Biochemist: An arginine on a strand stands out at this site, with more arginines on the neighbouring helix and loop. The target is a winged helix-turn-helix transcriptional regulator from Actinomycetes.

Its sequence is: MDEIAGAVADPVRRDILESLRDRPMPVGEICALFPISRPAVSRHLRVLRDSGLVTAEVVGRQRIYTLDPEALTPLMTWLAGLATPVTWEAHLDALETEVHRTRRERRGDPTTREATA

The starting minibinder, of 65 residues, is: MSKETKEKLQGKIAFILDDAVEEAYFDYVRNGGKDGDPEAVAAFNNASDDSYDIAQDIVEELDRQ

Co-folded model of the target and the binder:
Amino acid sequence: MDEIAGAVADPVRRDILESLRDRPMPVGEICALFPISRPAVSRHLRVLRDSGLVTAEVVGRQRIYTLDPEALTPLMTWLAGLATPVTWEAHLDALETEVHRTRRERRGDPTTREATA
Amino acid sequence: MSKETKEKLQGKIAFILDDAVEEAYFDYVRNGGKDGDPEAVAAFNNASDDSYDIAQDIVEELDRQ
Repeated sequence: MDEIAGAVADPVRRDILESLRDRPMPVGEICALFPISRPAVSRHLRVLRDSGLVTAEVVGRQRIYTLDPEALTPLMTWLAGLATPVTWEAHLDALETEVHRTRRERRGDPTTREATA
Repeated sequence: MSKETKEKLQGKIAFILDDAVEEAYFDYVRNGGKDGDPEAVAAFNNASDDSYDIAQDIVEELDRQ
């Protein structure tokens, strides 16, 4: 997960991933999308490949990069957990449990209003 | 070795070679070279394009054993 988080921390790498979401792409096409040198793009792609977010296959003389969206699952799950607030229902349930416990202790006294009037 | 096995191995070797080419390029930059220098980028491109052929030659040599 640390490698995945590090891999997506760079805006160029995020743009590369978004481009690969549409379809697999050869490295030359990826390079054409960015105003940085081909070696710089190559370095970004290596970081993404080493993290598992992309796979690469040589087809003829072309290097074809493909997004593996399942590699994102651990990060997405962790982020979803952080972004989900503890609901007021959960807080209210805890309060209700304490109220019921307190009331049950008080009702353990058999005193009733059965007094004859 | 099967054709499919040779192609898979060739791809892995080509990636190792490309990683070495990238490291050489950025070593040049770390030692005072300009990132994006047209001659250095051309050298990078040529070496990277050669990685496929070199990997193919290595796999064919291994297959002869």

Structural biologist: Every structure and outcome here comes from computation, and none is measured in an experiment. In the starting model, two binder helices and their connecting loop meet the target.

Biochemist: What does G36Y do in that loop?

Structural biologist: Computed binding goes down sharply. Binder Gly36 only grazes target Ser37, and with tyrosine the complex has no reliable arrangement. The loop may need glycine's flexibility or small size.

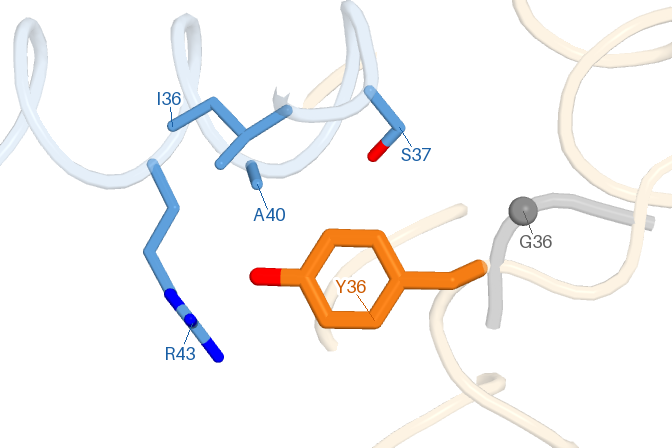
G36Y near target Ser37 and Arg43, with the old side chain gray, the new one orange and target residues blue. Dashes in these pictures mark polar contacts in a single prediction; the description keeps to bonds found in a majority of the models.

Biochemist: And D18Y/F26Q, in the first helix?

Structural biologist: Predicted affinity is about the same. Binder Tyr18 still lies against target Arg63, trading aspartate's salt bridge there for a hydrogen bond to Ser42. Binder Gln26 keeps phenylalanine's contact with target Arg43 but loses Pro39. Gains and losses may cancel.

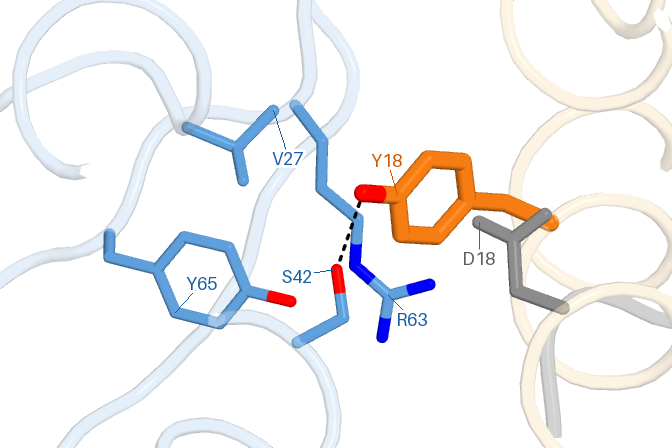
D18Y with target Ser42, Arg63 and Tyr65.

Biochemist: What about F44M/Y52K, in the second helix?

Structural biologist: It is a far poorer predicted binder and cannot be placed with confidence. Binder Phe44 ordinarily covers target Arg38, Pro39 and Ser42, while Tyr52 rests on target Val58, Gly60 and Arg61. Losing either ring could be responsible.

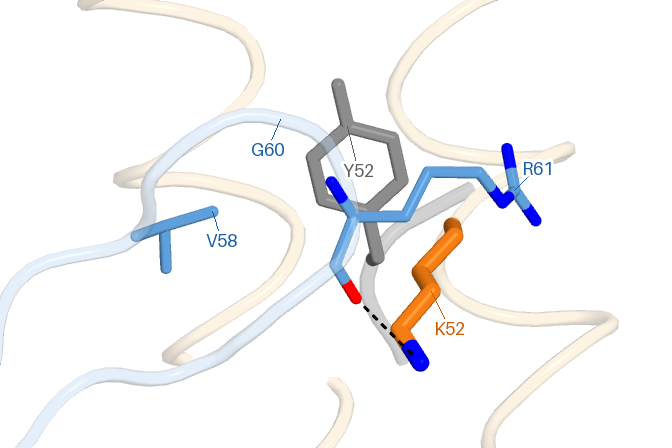
Y52K with target Val58, Gly60 and Arg61.

Biochemist: How does Q10R/F15L fare?

Structural biologist: Computed binding goes up, making this design the current lead. In the first helix, Leu15 keeps phenylalanine's contacts with target Ala56 and Arg63 and exchanges Arg49 for Val58, a plausible hydrophobic match. Binder position 10 has no consistent contact before or after, but neither edit can be credited alone.

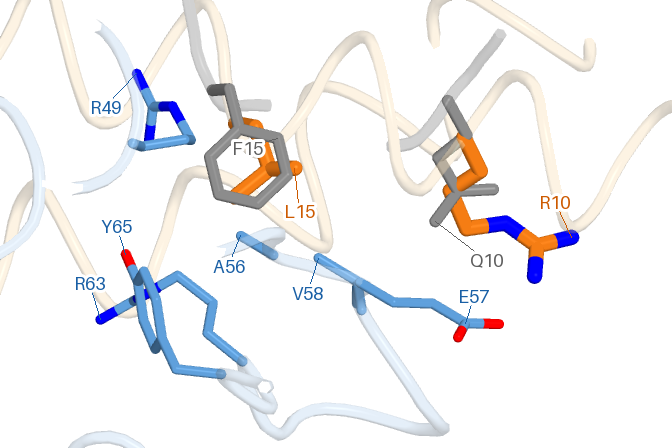
Q10R/F15L with target Arg49, Ala56, Val58 and Arg63.

Biochemist: What happens with E22K?

Structural biologist: It is predicted to weaken binding greatly. Binder Glu22 forms salt bridges with target Arg43 and Arg46 and a hydrogen bond to Ser42. Lysine leaves no dependable binding mode, probably because those arginines repel it.

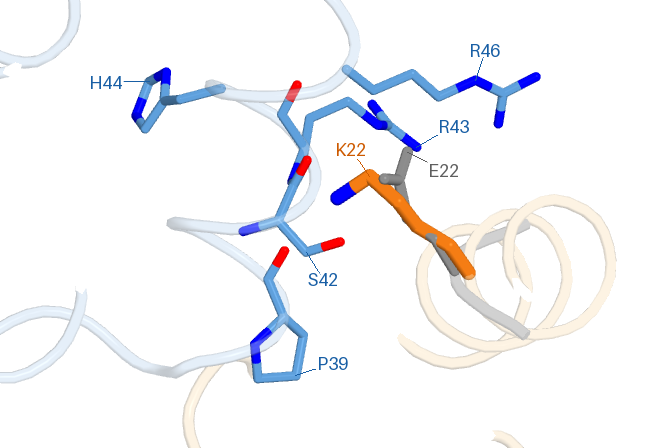
E22K laid onto the earlier design's pose, with target Ser42, Arg43 and Arg46.

Biochemist: And G11A/N45D?

Structural biologist: Computed binding holds roughly level, so neither edit is kept. Binder Ala11 rests on target Val58, and Asp45 forms a salt bridge with target Arg38, where the old residues hardly touch. However, binder Phe44, Ser48 and Asp49 lose their interactions with that arginine, perhaps offsetting the gains.

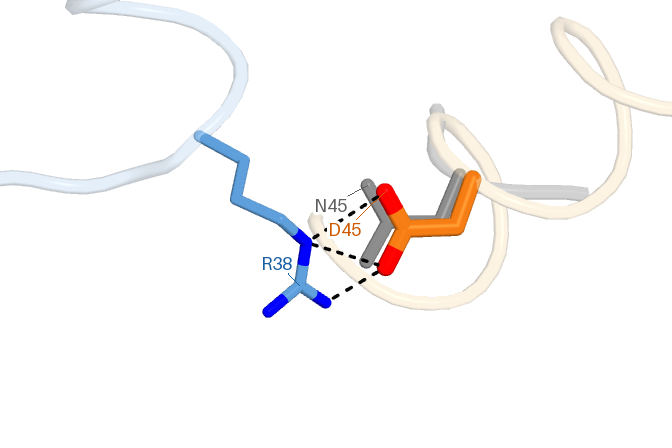
N45D with target Arg38.

Biochemist: What comes of L15V/F44L?

Structural biologist: Predicted affinity is much lower, and the binder's placement is uncertain. Both side chains shrink, possibly leaving gaps where binder Leu15 meets target Ala56, Val58 and Arg63, and where Phe44 meets target Arg38 and Pro39.

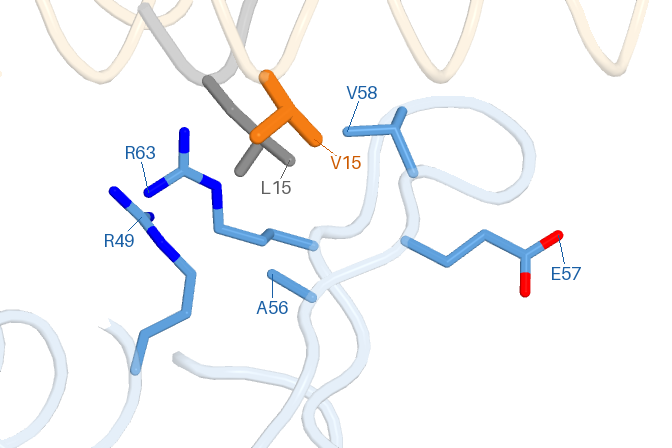
L15V with target Ala56, Val58 and Arg63.

Biochemist: How about F44N/Y52E?

Structural biologist: This is a poorer predicted binder, again without a convincing complex. Glutamate might seem suited to target Arg61, but smaller polar groups apparently cannot replace the combined packing of binder Tyr52 on target Gly60 and Arg61, and Phe44 on target Arg38 and Pro39.

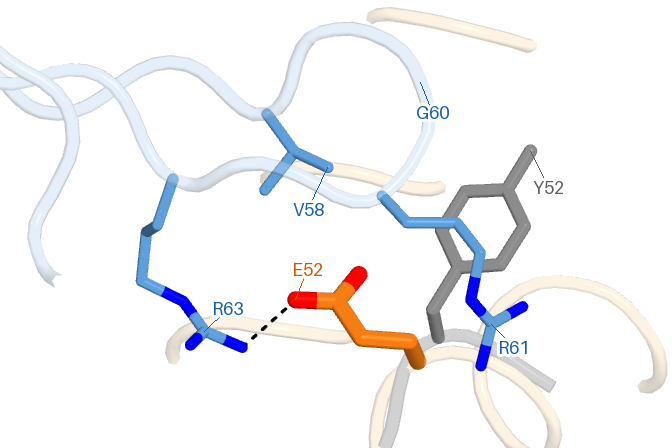
Y52E with target Val58, Gly60, Arg61 and Arg63.

Biochemist: What does D18L do?

Structural biologist: Computed binding goes up substantially, and the edit joins the current lead. Binder Leu18 gives up the salt bridge to target Arg63 but stays against it. Arginine has a hydrocarbon stem, which leucine may cover without the cost of stripping water from a charge. Leucine also favors a helix more than aspartate does.

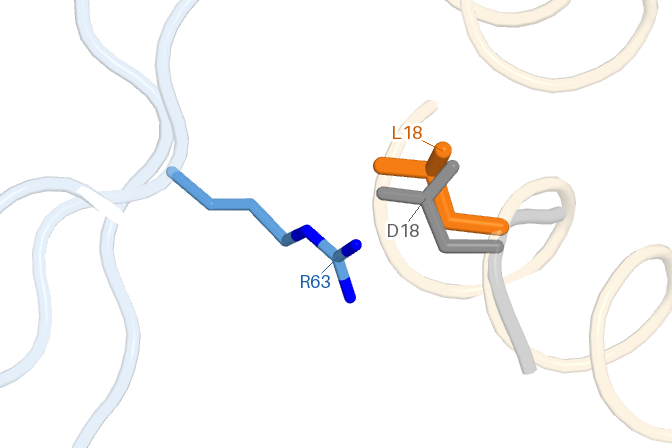
D18L with target Arg63.

Biochemist: And E7L/G11L, early in the first helix?

Structural biologist: Predicted affinity is far lower. Binder position 7 loses its faint contact with target Gly60. Leu11 reaches target Ala56, where glycine only brushes Val58, and binder Leu15 shifts from target Val58 and Arg63 to Arg49. That suggests crowding along the strand.

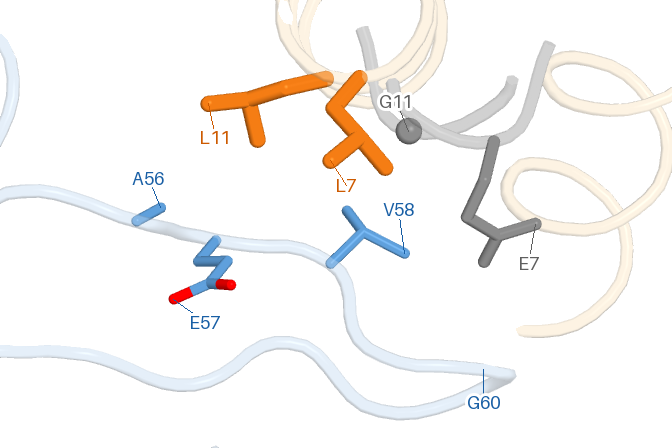
E7L/G11L with target Ala56, Val58 and Gly60.

Biochemist: What about R10A/F44L?

Structural biologist: The pair is predicted to weaken binding markedly. In the current lead, binder Arg10 hydrogen-bonds to the backbone of target Gly60, which alanine's side chain cannot do. Binder Leu44 retains target Pro39 but loses Arg38, which may prefer an aromatic face. Either loss could matter.

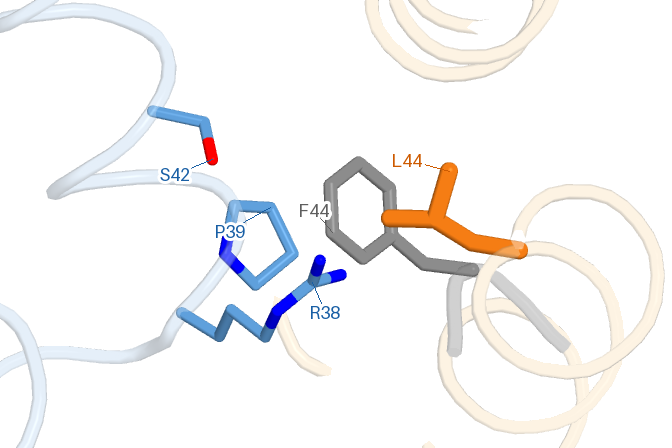
F44L with target Arg38, Pro39 and Ser42.

Biochemist: How does D49E/Y52T compare?

Structural biologist: Computed binding goes down. Binder position 49 loses its backbone hydrogen bond to target Arg61. Binder Thr52 still meets that arginine but not target Val58, presumably because it lacks tyrosine's reach.

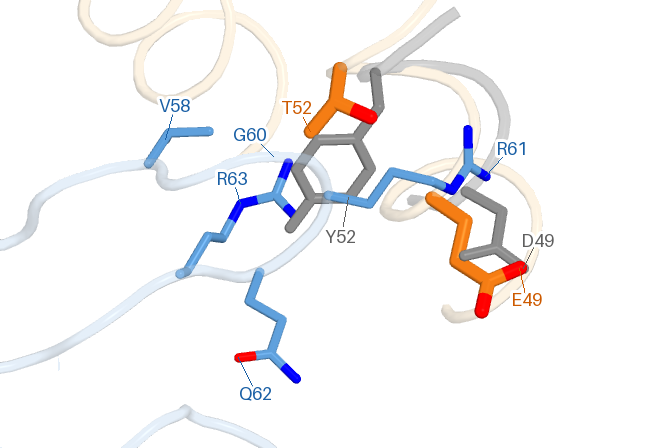
D49E/Y52T with target Val58, Arg61 and Arg63.

Biochemist: And L18Y/V41H?

Structural biologist: That design is a much poorer predicted binder. Its Tyr18 keeps target Arg63 and adds a hydrogen bond to Ser42, while its His41 keeps target Pro39 and adds Ser37. Meanwhile, hydrogen bonds from binder Asp35 to target Ser37 and from binder Asp49 to target Arg61 disappear.

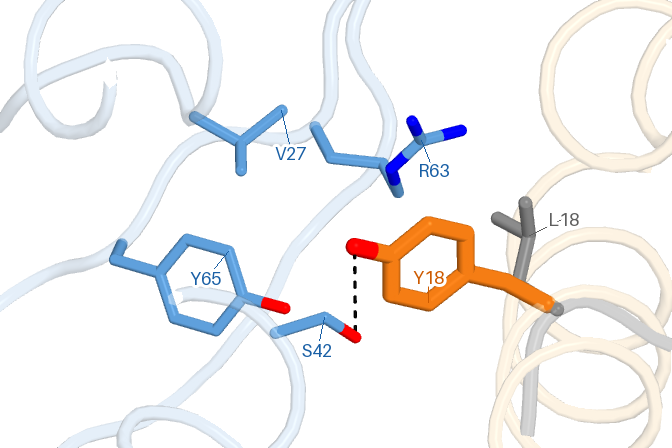
L18Y with target Val27, Ser42, Arg63 and Tyr65.

Biochemist: What does L18Y do alone?

Structural biologist: Predicted affinity is again far lower, so this edit suffices without V41H. Binder Tyr18 makes the same contacts, and Asp49 again loses its bond to target Arg61. The contacts don't readily explain so large a drop, though leucine may simply fit beside target Arg63 better than tyrosine or aspartate.

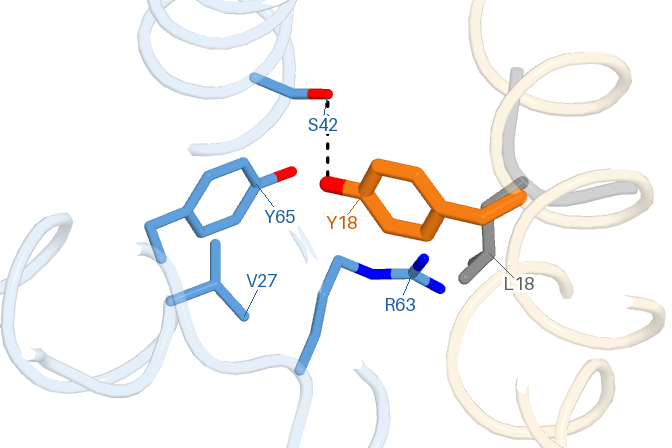
L18Y alone, with target Ser42 and Arg63.

Biochemist: What about R10K/D19E?

Structural biologist: Computed binding goes down steeply, although both charges are preserved. Binder Lys10 lacks arginine's bond to the target Gly60 backbone. Binder Glu19 keeps the salt bridge to target Arg49 but no longer lies against Arg46. Side-chain geometry seems to matter at one or both positions.

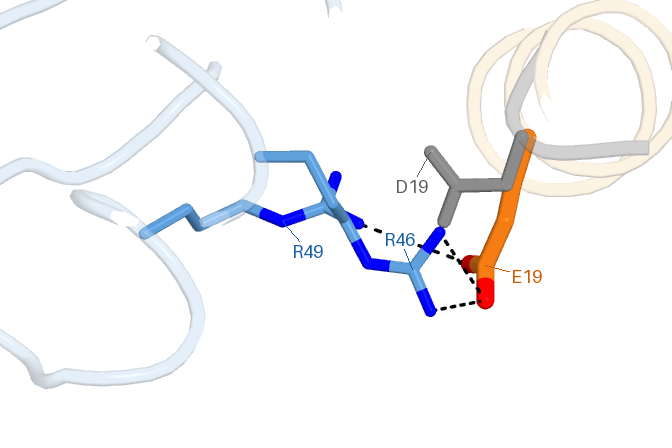
D19E with target Arg46 and Arg49.

Biochemist: And G11A/L15Q?

Structural biologist: This pair is predicted to strengthen binding, and both edits enter the current lead. Binder Gln15 keeps leucine's packing on target Ala56 and Val58, and hydrogen-bonds to the Ala56 backbone and to Arg63. Binder Ala11 turns a glancing contact with target Val58 into packing. An amide plausibly suits an exposed strand backbone, although the two edits' contributions aren't separated.

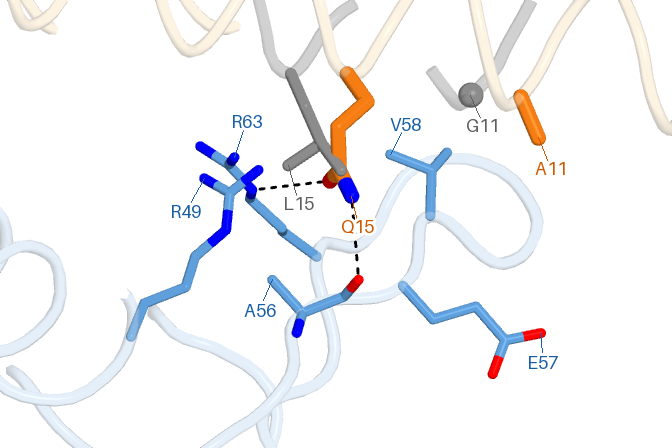
G11A/L15Q with target Ala56, Val58 and Arg63.

Biochemist: What does D49E do by itself?

Structural biologist: Predicted affinity is essentially unchanged, so aspartate stays. Binder Glu49 gains a salt bridge and a backbone hydrogen bond to target Arg61, which aspartate only skims, but exposure to water may blunt their value. This hints that Y52T drives the drop with D49E/Y52T, though the backgrounds differ.

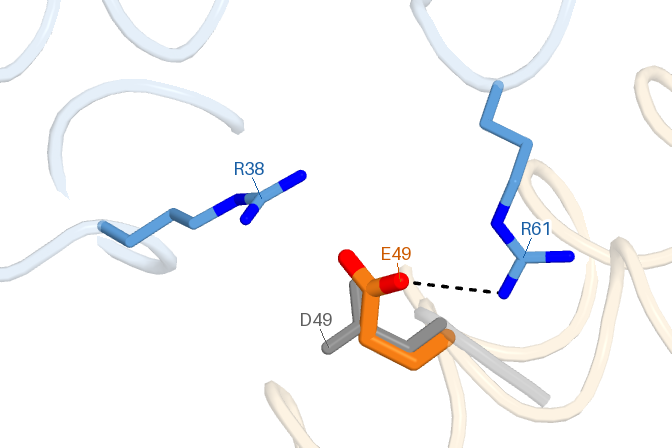
D49E with target Arg38 and Arg61.

Biochemist: Which design comes out best overall?

Structural biologist: The one carrying Q10R/G11A/F15Q/D18L, a far better predicted binder than the start.

Its sequence is: MSKETKEKLRAKIAQILLDAVEEAYFDYVRNGGKDGDPEAVAAFNNASDDSYDIAQDIVEELDRQ

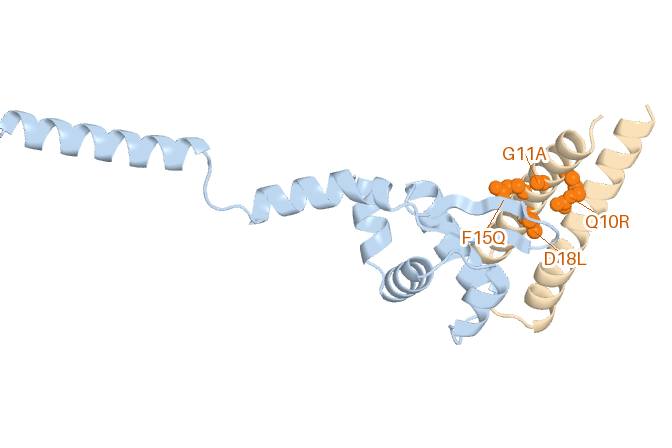
The final complex, with the target pale blue, the binder pale orange and side chains that differ from the start as orange spheres.

Biochemist: So what does this target want from a binder?

Structural biologist: The predictions favor meeting its arginines with both charge and packing. Binder Asp19, Glu22 and Glu23 supply acids for target Arg46, Arg49 and Arg63, while binder Asp35 and Asp53 pair with target Arg43 and Arg61, respectively. At binder position 18, however, leucine against target Arg63 is preferred to aspartate's salt bridge.

Along the target's strand and loop, from Ala56 to Gly60, they favor a combination of a small alanine at binder position 11 with hydrogen-bonding glutamine at 15 and arginine at 10. They also favor keeping the aromatic rings, binder Phe44 over target Arg38 and Pro39, and binder Tyr52 across target Val58 and Arg61, although that evidence comes from paired edits.

In the binder, they argue against a positive charge at 22, tyrosine at 18 or in place of Gly36, and probably bulk at 11. An extra hydrogen bond or salt bridge does not by itself guarantee higher predicted affinity.